# Redesigning a nanobody against a Helicobacter arsenate reductase family protein

The binder covers a patch where a helix bearing acidic and aromatic side chains lies beside an exposed strand edge, with lysine-bearing loops nearby. This surface belongs to an arsenate reductase family protein from an unclassified Helicobacter. Every structure and outcome here is computed, and nothing has been measured.

Target: MQETLSIYGIKNCNTMKKAFDFLESKGVPFVFIDYKKIPPSKEFLKEVLKDVSIDILLNKKGTTYKTLDSKPSTQEEILEFLCQKPSAIKRPLVKYQGRFYIESLENILQGP

Starting nanobody: EVQLVESGGGLVQAGGSLRLSCVASGITSDDFNMAWYRQPPGNERDWVATIMDDYIRYADSVKGRFTVSRDNAKNTLYLQMNSLEPEDTATYYCWDIRRPIWGQGTLVTVSS

Predicted structure:
Amino acid sequence: MQETLSIYGIKNCNTMKKAFDFLESKGVPFVFIDYKKIPPSKEFLKEVLKDVSIDILLNKKGTTYKTLDSKPSTQEEILEFLCQKPSAIKRPLVKYQGRFYIESLENILQGP
Amino acid sequence: EVQLVESGGGLVQAGGSLRLSCVASGITSDDFNMAWYRQPPGNERDWVATIMDDYIRYADSVKGRFTVSRDNAKNTLYLQMNSLEPEDTATYYCWDIRRPIWGQGTLVTVSS
Repeated sequence: MQETLSIYGIKNCNTMKKAFDFLESKGVPFVFIDYKKIPPSKEFLKEVLKDVSIDILLNKKGTTYKTLDSKPSTQEEILEFLCQKPSAIKRPLVKYQGRFYIESLENILQGP
Repeated sequence: EVQLVESGGGLVQAGGSLRLSCVASGITSDDFNMAWYRQPPGNERDWVATIMDDYIRYADSVKGRFTVSRDNAKNTLYLQMNSLEPEDTATYYCWDIRRPIWGQGTLVTVSS
């Protein structure tokens, strides 16, 4: 039984467009979850944290994080921040075969 | 509940044209994110085309020959296939990018 690949992010982002192009070129069907249409909940992000560390999940190099007057420091503050500003979630976030990843699609599809 | 029904397949001579339809029930007309895939006999499924709002892409093998379009009033996705080649012989499927739903497929056979 094959599990469908899900990819999360913001559609009008070059990183996301490159991910779509890669999956299409490999013939891999995917479900796209657009954060602007389906905002992430804390419950969702806590599930992601089972597989992806919070230091990786929070995009500290992006404009959204860098422009903050006061930066979140605790896990709860970071999760609340990411729910309110999902553009600060590192892209792309991938769910495949029951696990979450933030890494190259080549590695995810190759497996071990 | 969403269902996808493809139609318009058939036997056509090389150089000919066909128009495939994918009718979606249970989908709102505001957001029609769909893709076409095809599975040649005895081979793996290949990506053909994607339409996600203003993101419209085609596989290199069909660029310039195939056009994807939509009729929101009918909840219908179209694939216009021109200059058909025997290599285009396949069962064509539509795919709902927001949900992991396939149609049952429509067979296109291109004879030389």

Residues are numbered sequentially along each chain, without an antibody scheme. Each round makes one substitution in the reference, the best design so far, which is initially the starting nanobody.

1. Is T50Y, in CDR2, a gain or a loss for binding? A large predicted loss. Binder Thr50 hydrogen-bonds to Glu24 on the target helix, whereas the variant finds no reliable binding position. Tyrosine also has a hydroxyl, but its ring is probably too bulky here.

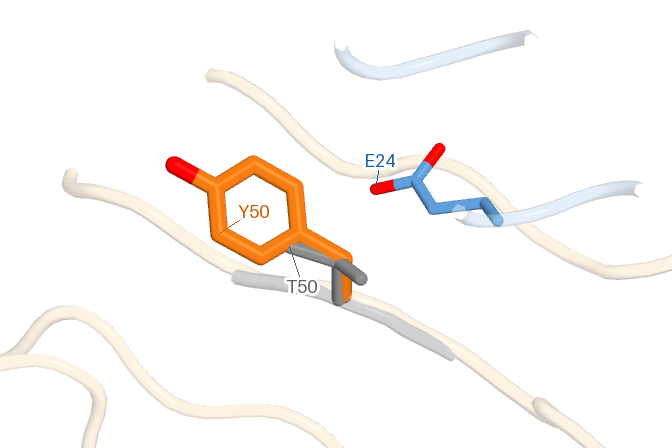
T50Y laid onto the reference pose near target Glu24, with the old side chain gray, the new one orange and target residues blue. These views use one predicted model apiece and draw its polar contacts as dashes; the text counts only contacts that most of the models share.

2. Should I97N, in CDR3, bind worse than the reference? No, it is predicted to bind better and becomes the reference. Binder Ile97 packs against target Phe30 and Phe32. Asparagine gives up that packing but keeps the backbone-to-backbone hydrogen bond with Phe32. A small polar group may suit the exposed backbone of this strand edge.

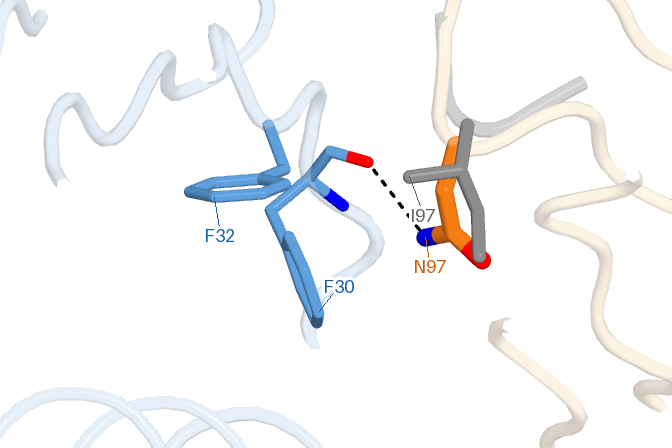
I97N with target Phe30 and Phe32.

3. Does N33A, in CDR1, bind less well? Yes, far less well in the prediction. Binder Asn33 only grazes target Lys11, yet the alanine variant has no dependable docking. So faint a contact does not explain the result.

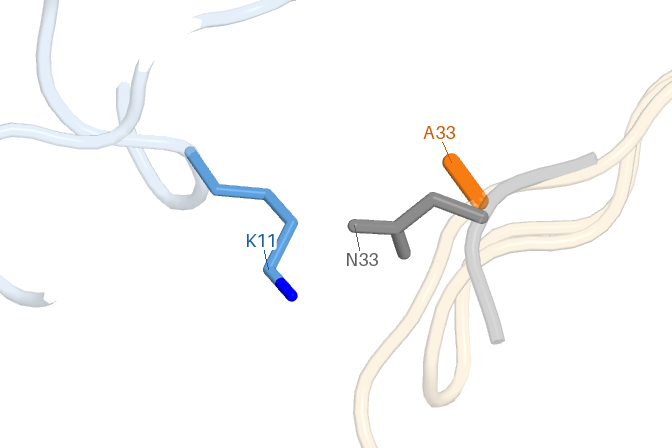
N33A laid onto the reference pose near target Lys11.

4. What does R98I, in CDR3, do to predicted binding? Improvement, so it is carried forward. Both side chains merely brush target Val31, while binder Tyr55 gains a hydrogen bond to the backbone of target Asp21. The benefit may be indirect, perhaps through the loop's shape.

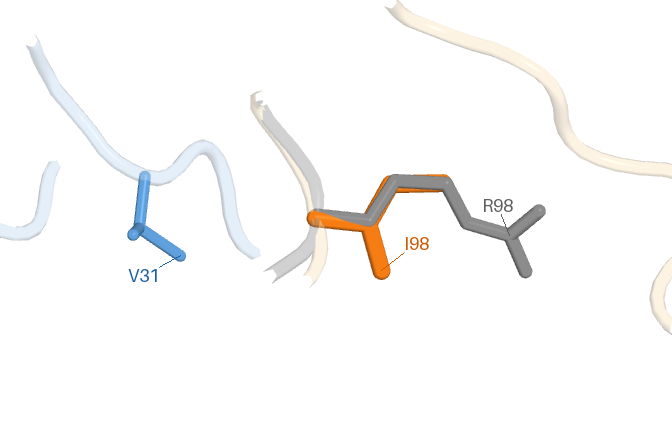
R98I with target Val31.

5. Would you call N97E a gain or a loss? Seemingly a large loss of predicted binding. In the current reference, binder Asn97 hydrogen-bonds to the backbones of target Phe30 and Phe32. With glutamate, no convincing complex forms. A longer, charged side chain that cannot donate hydrogen bonds probably sits badly beside backbone carbonyls.

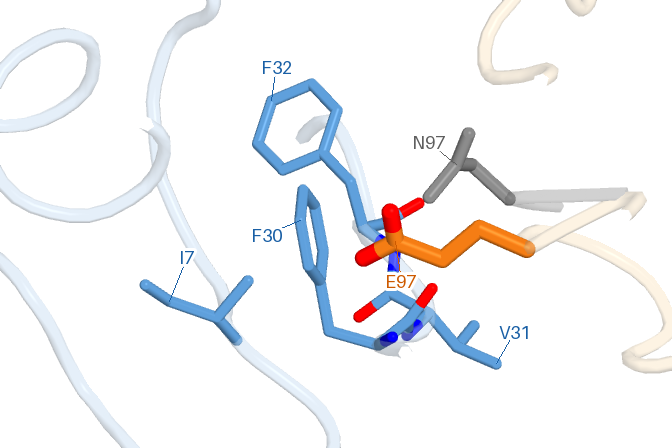
N97E laid onto the reference pose near target Ile7, Phe30, Val31 and Phe32.

6. Should we expect D31L, in CDR1, to bind worse? Yes, far worse by prediction. Binder Asp31 lies against target Lys37 and forms a salt bridge with it, while leucine hardly reaches it. Binder Asp53 picks up a bridge to Lys37, and binder Pro100 loses its packing against target Thr4. A hydrophobic group may be unwelcome in these charged surroundings.

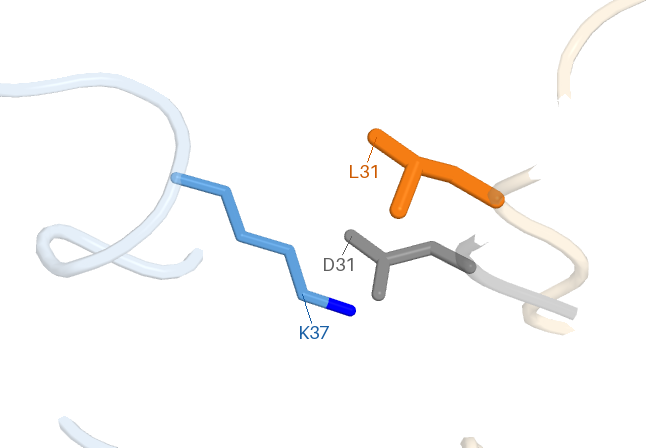
D31L with target Lys37.

7. Does D53Y, in CDR2, weaken binding? Yes, the model predicts a sharp drop. Binder Asp53 rests against target Lys11 and pairs with its charge. The tyrosine variant cannot be placed reliably, which could reflect the missing charge or the added bulk.

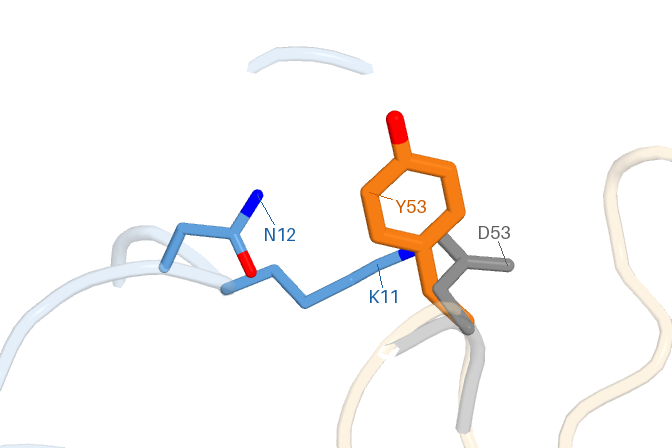
D53Y with target Lys11 and Asn12.

8. What verdict describes the predicted effect of D31W? Decline, and a steep one. Tryptophan still packs against target Lys37 but cannot form the aspartate's salt bridge. Binder Asn97 also loses its bond to target Phe30, and binder Pro100 its packing against target Thr4. As with leucine, hydrophobic bulk here seems to disturb distant contacts.

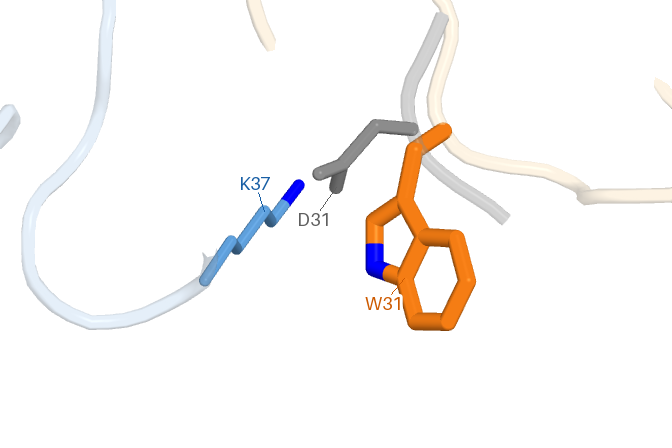
D31W with target Lys37.

9. Is R57Y, in CDR2, a gain or a loss? A heavy predicted loss. Binder Arg57 forms a salt bridge with target Asp21, and the variant has no trustworthy binding position. A neutral ring is probably a poor replacement for a flexible cation facing this acidic side of the helix.

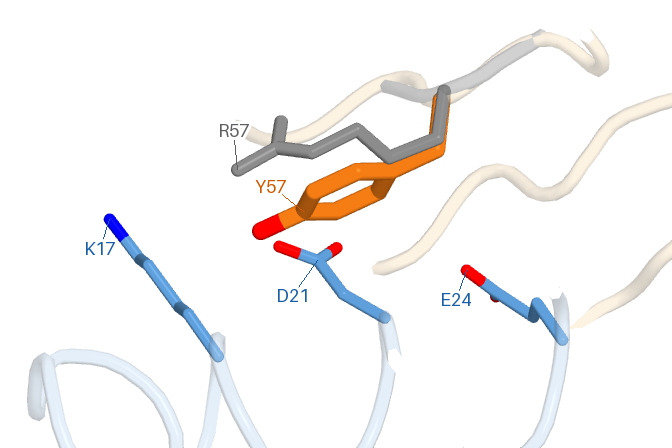
R57Y laid onto the reference pose near target Lys17, Asp21 and Glu24.

10. Should Y55N, in CDR2, bind worse than the reference? Yes, it is predicted to be worse. Binder Tyr55 packs against target Lys17, Phe20 and Glu24 and hydrogen-bonds to Asp21 and Glu24. Asparagine, apparently too short, makes no lasting contact. Binder Arg57 switches from Asp21 to Glu24, and binder Met52 replaces Asp53 in packing against target Lys11, without making up the loss.

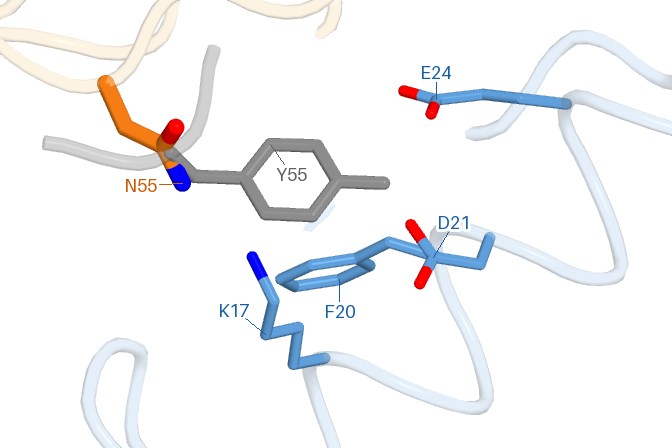
Y55N with target Lys17, Phe20, Asp21 and Glu24.

11. Does D53V bind less well? Yes, much less well in the model. Valine cannot keep the salt bridge to target Lys11, and no credible complex emerges. Since small and large neutral replacements both fare badly, the lost charge is the likelier cause.

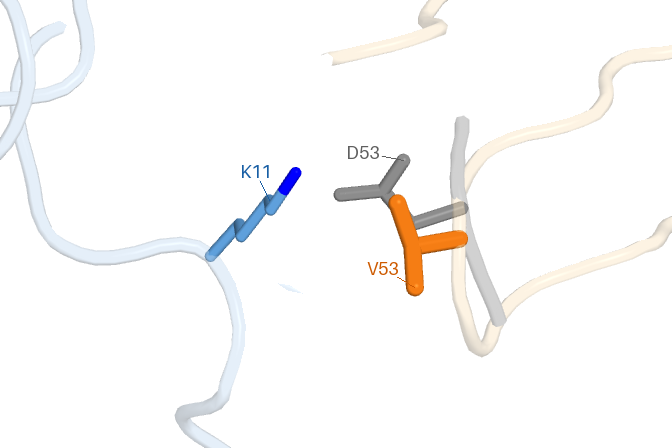
D53V with target Lys11.

12. What is the predicted consequence of P100G, in CDR3? Improvement, and the variant becomes the reference. Binder Pro100 packs against target Thr4 and Val31, whereas glycine just skims Val31. Contacts alone do not explain the gain, but removing the rigid ring may let the loop settle more comfortably.

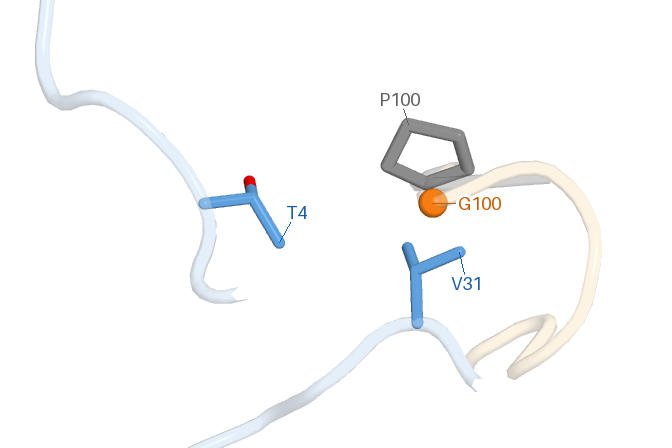
P100G with target Thr4 and Val31.

13. With Gly100 in the binder, is R57Y a gain or a loss? Again a large predicted loss. The salt bridge to target Asp21 is given up and the docking is unreliable, so the preference for arginine seems to survive the change in CDR3.

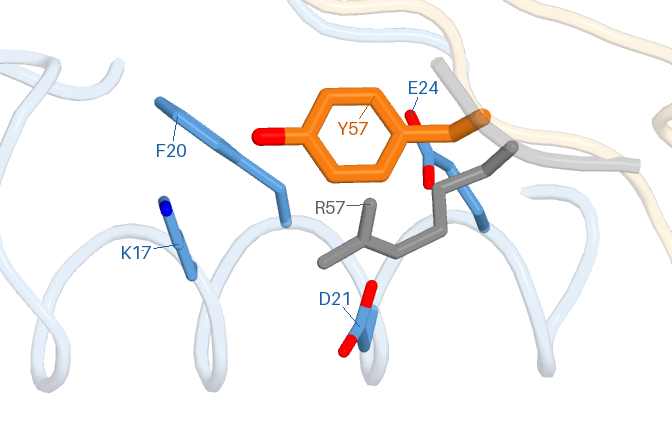
R57Y with target Lys17, Phe20, Asp21 and Glu24.

14. Should N33G bind worse? No, it is predicted to bind about the same, and the reference stays. Binder Asn33 now hydrogen-bonds to target Lys11, while glycine makes no persistent contact. That bond looks dispensable, and the contacts leave unexplained why alanine fares so differently on an earlier reference.

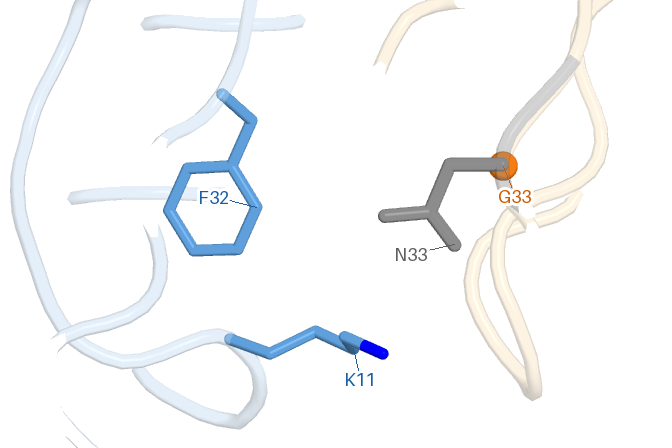
N33G with target Lys11 and Phe32.

15. Does D31E bind less well? No, about as well in the prediction, so Asp31 is retained. Glutamate loses the packing and salt bridge with target Lys37 and approaches the like charge of target Asp34. Together with the leucine and tryptophan results, this suggests that an acidic or polar side chain matters more than that particular bridge.

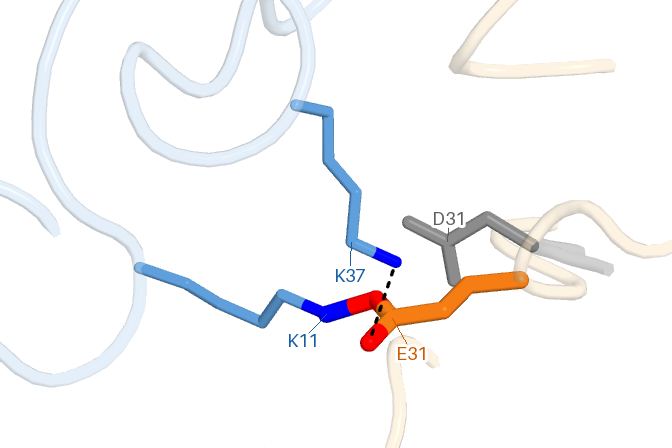
D31E with target Lys11 and Lys37.

16. What verdict sums up I98P in the prediction? Decline, by a wide margin. Both residues lightly touch target Val31 and Phe32, and proline also grazes target Ile33. Binder Asn97 trades its backbone-to-backbone bond with Phe32 for a side-chain bond, and binder Tyr55 loses its packing against target Glu24 and its bond to the Asp21 backbone. Proline probably distorts the pairing with the strand.

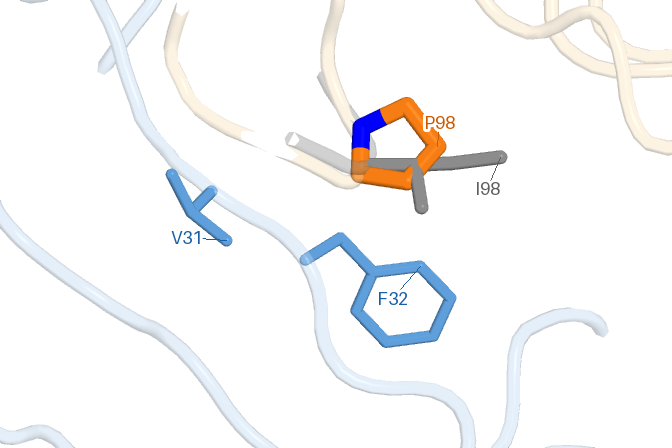
I98P with target Val31 and Phe32.

17. Is G100S a gain or a loss? A large predicted loss. Serine adds a faint contact with target Thr4 to the one with Val31. Binder Tyr37 gains packing against target Gly27, but binder Tyr55 loses its bond to the backbone of target Asp21. A polar side chain here may shift the whole binder.

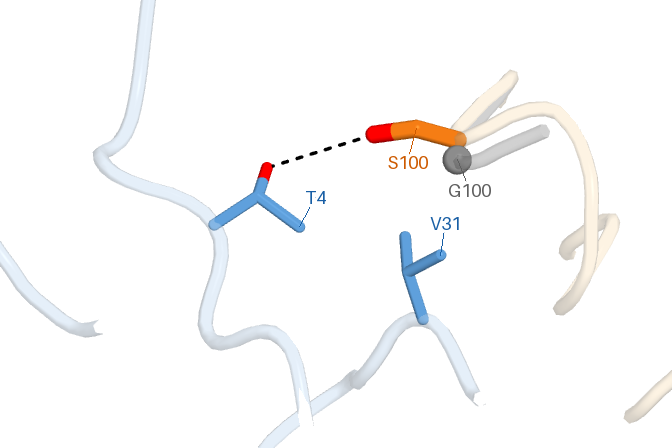
G100S with target Thr4 and Val31.

18. Should G100E bind worse than the reference? Yes, it is predicted to be far worse. Where glycine skims target Val31, glutamate leaves the binder without a settled position. Since nonpolar proline still docks, this spot probably resists polarity and charge as well as size.

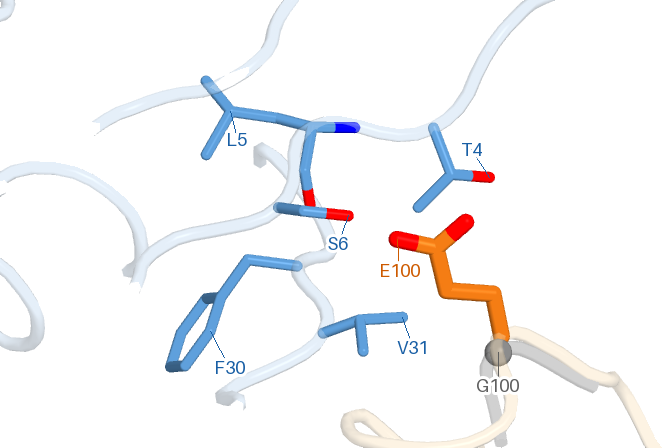
G100E laid onto the reference pose near target Thr4, Leu5, Ser6, Phe30 and Val31.

The best design combines I97N, R98I and P100G, all in CDR3. It has a confidently modelled interface and is predicted to bind far better than the starting nanobody.

Final nanobody: EVQLVESGGGLVQAGGSLRLSCVASGITSDDFNMAWYRQPPGNERDWVATIMDDYIRYADSVKGRFTVSRDNAKNTLYLQMNSLEPEDTATYYCWDNIRGIWGQGTLVTVSS

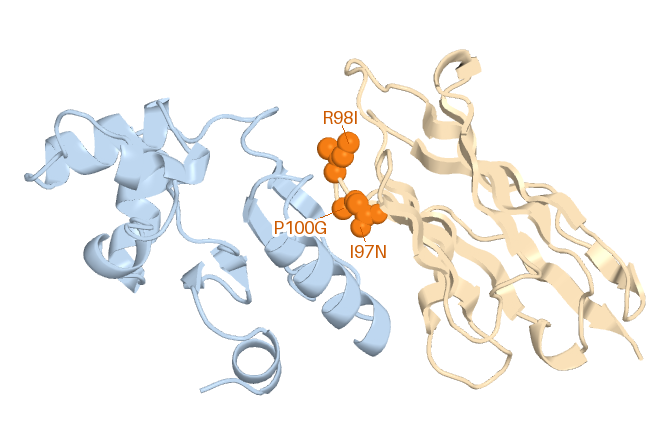
The final complex, with the target pale blue, the binder pale orange and side chains that differ from the start as orange spheres.

Along the target helix, the predictions favor three binder residues: compact Thr50 bonding to Glu24, aromatic Tyr55 spanning Lys17, Phe20, Asp21 and Glu24, and positive Arg57 facing Asp21. Near the target's Lys11 and Lys37, they favor acids at binder positions 53 and 31. Binder position 33 accepts asparagine or glycine.

At the strand edge, they favor a small, neutral, polar residue at binder position 97, bonding to the backbones of target Phe30 and Phe32, with isoleucine at 98 and glycine at 100. Binder Tyr37, Trp95 and Trp102 cover target Pro29, Met52 meets target Phe20 and Phe30, and Trp47 meets target Glu24, though these binder positions remain untested.

The predictions argue against hydrophobic residues at binder positions 31 and 53, alanine at 33, bulk at 50, a short side chain at 55, loss of the charge at 57, an acid at 97, proline at 98 and polar side chains at 100.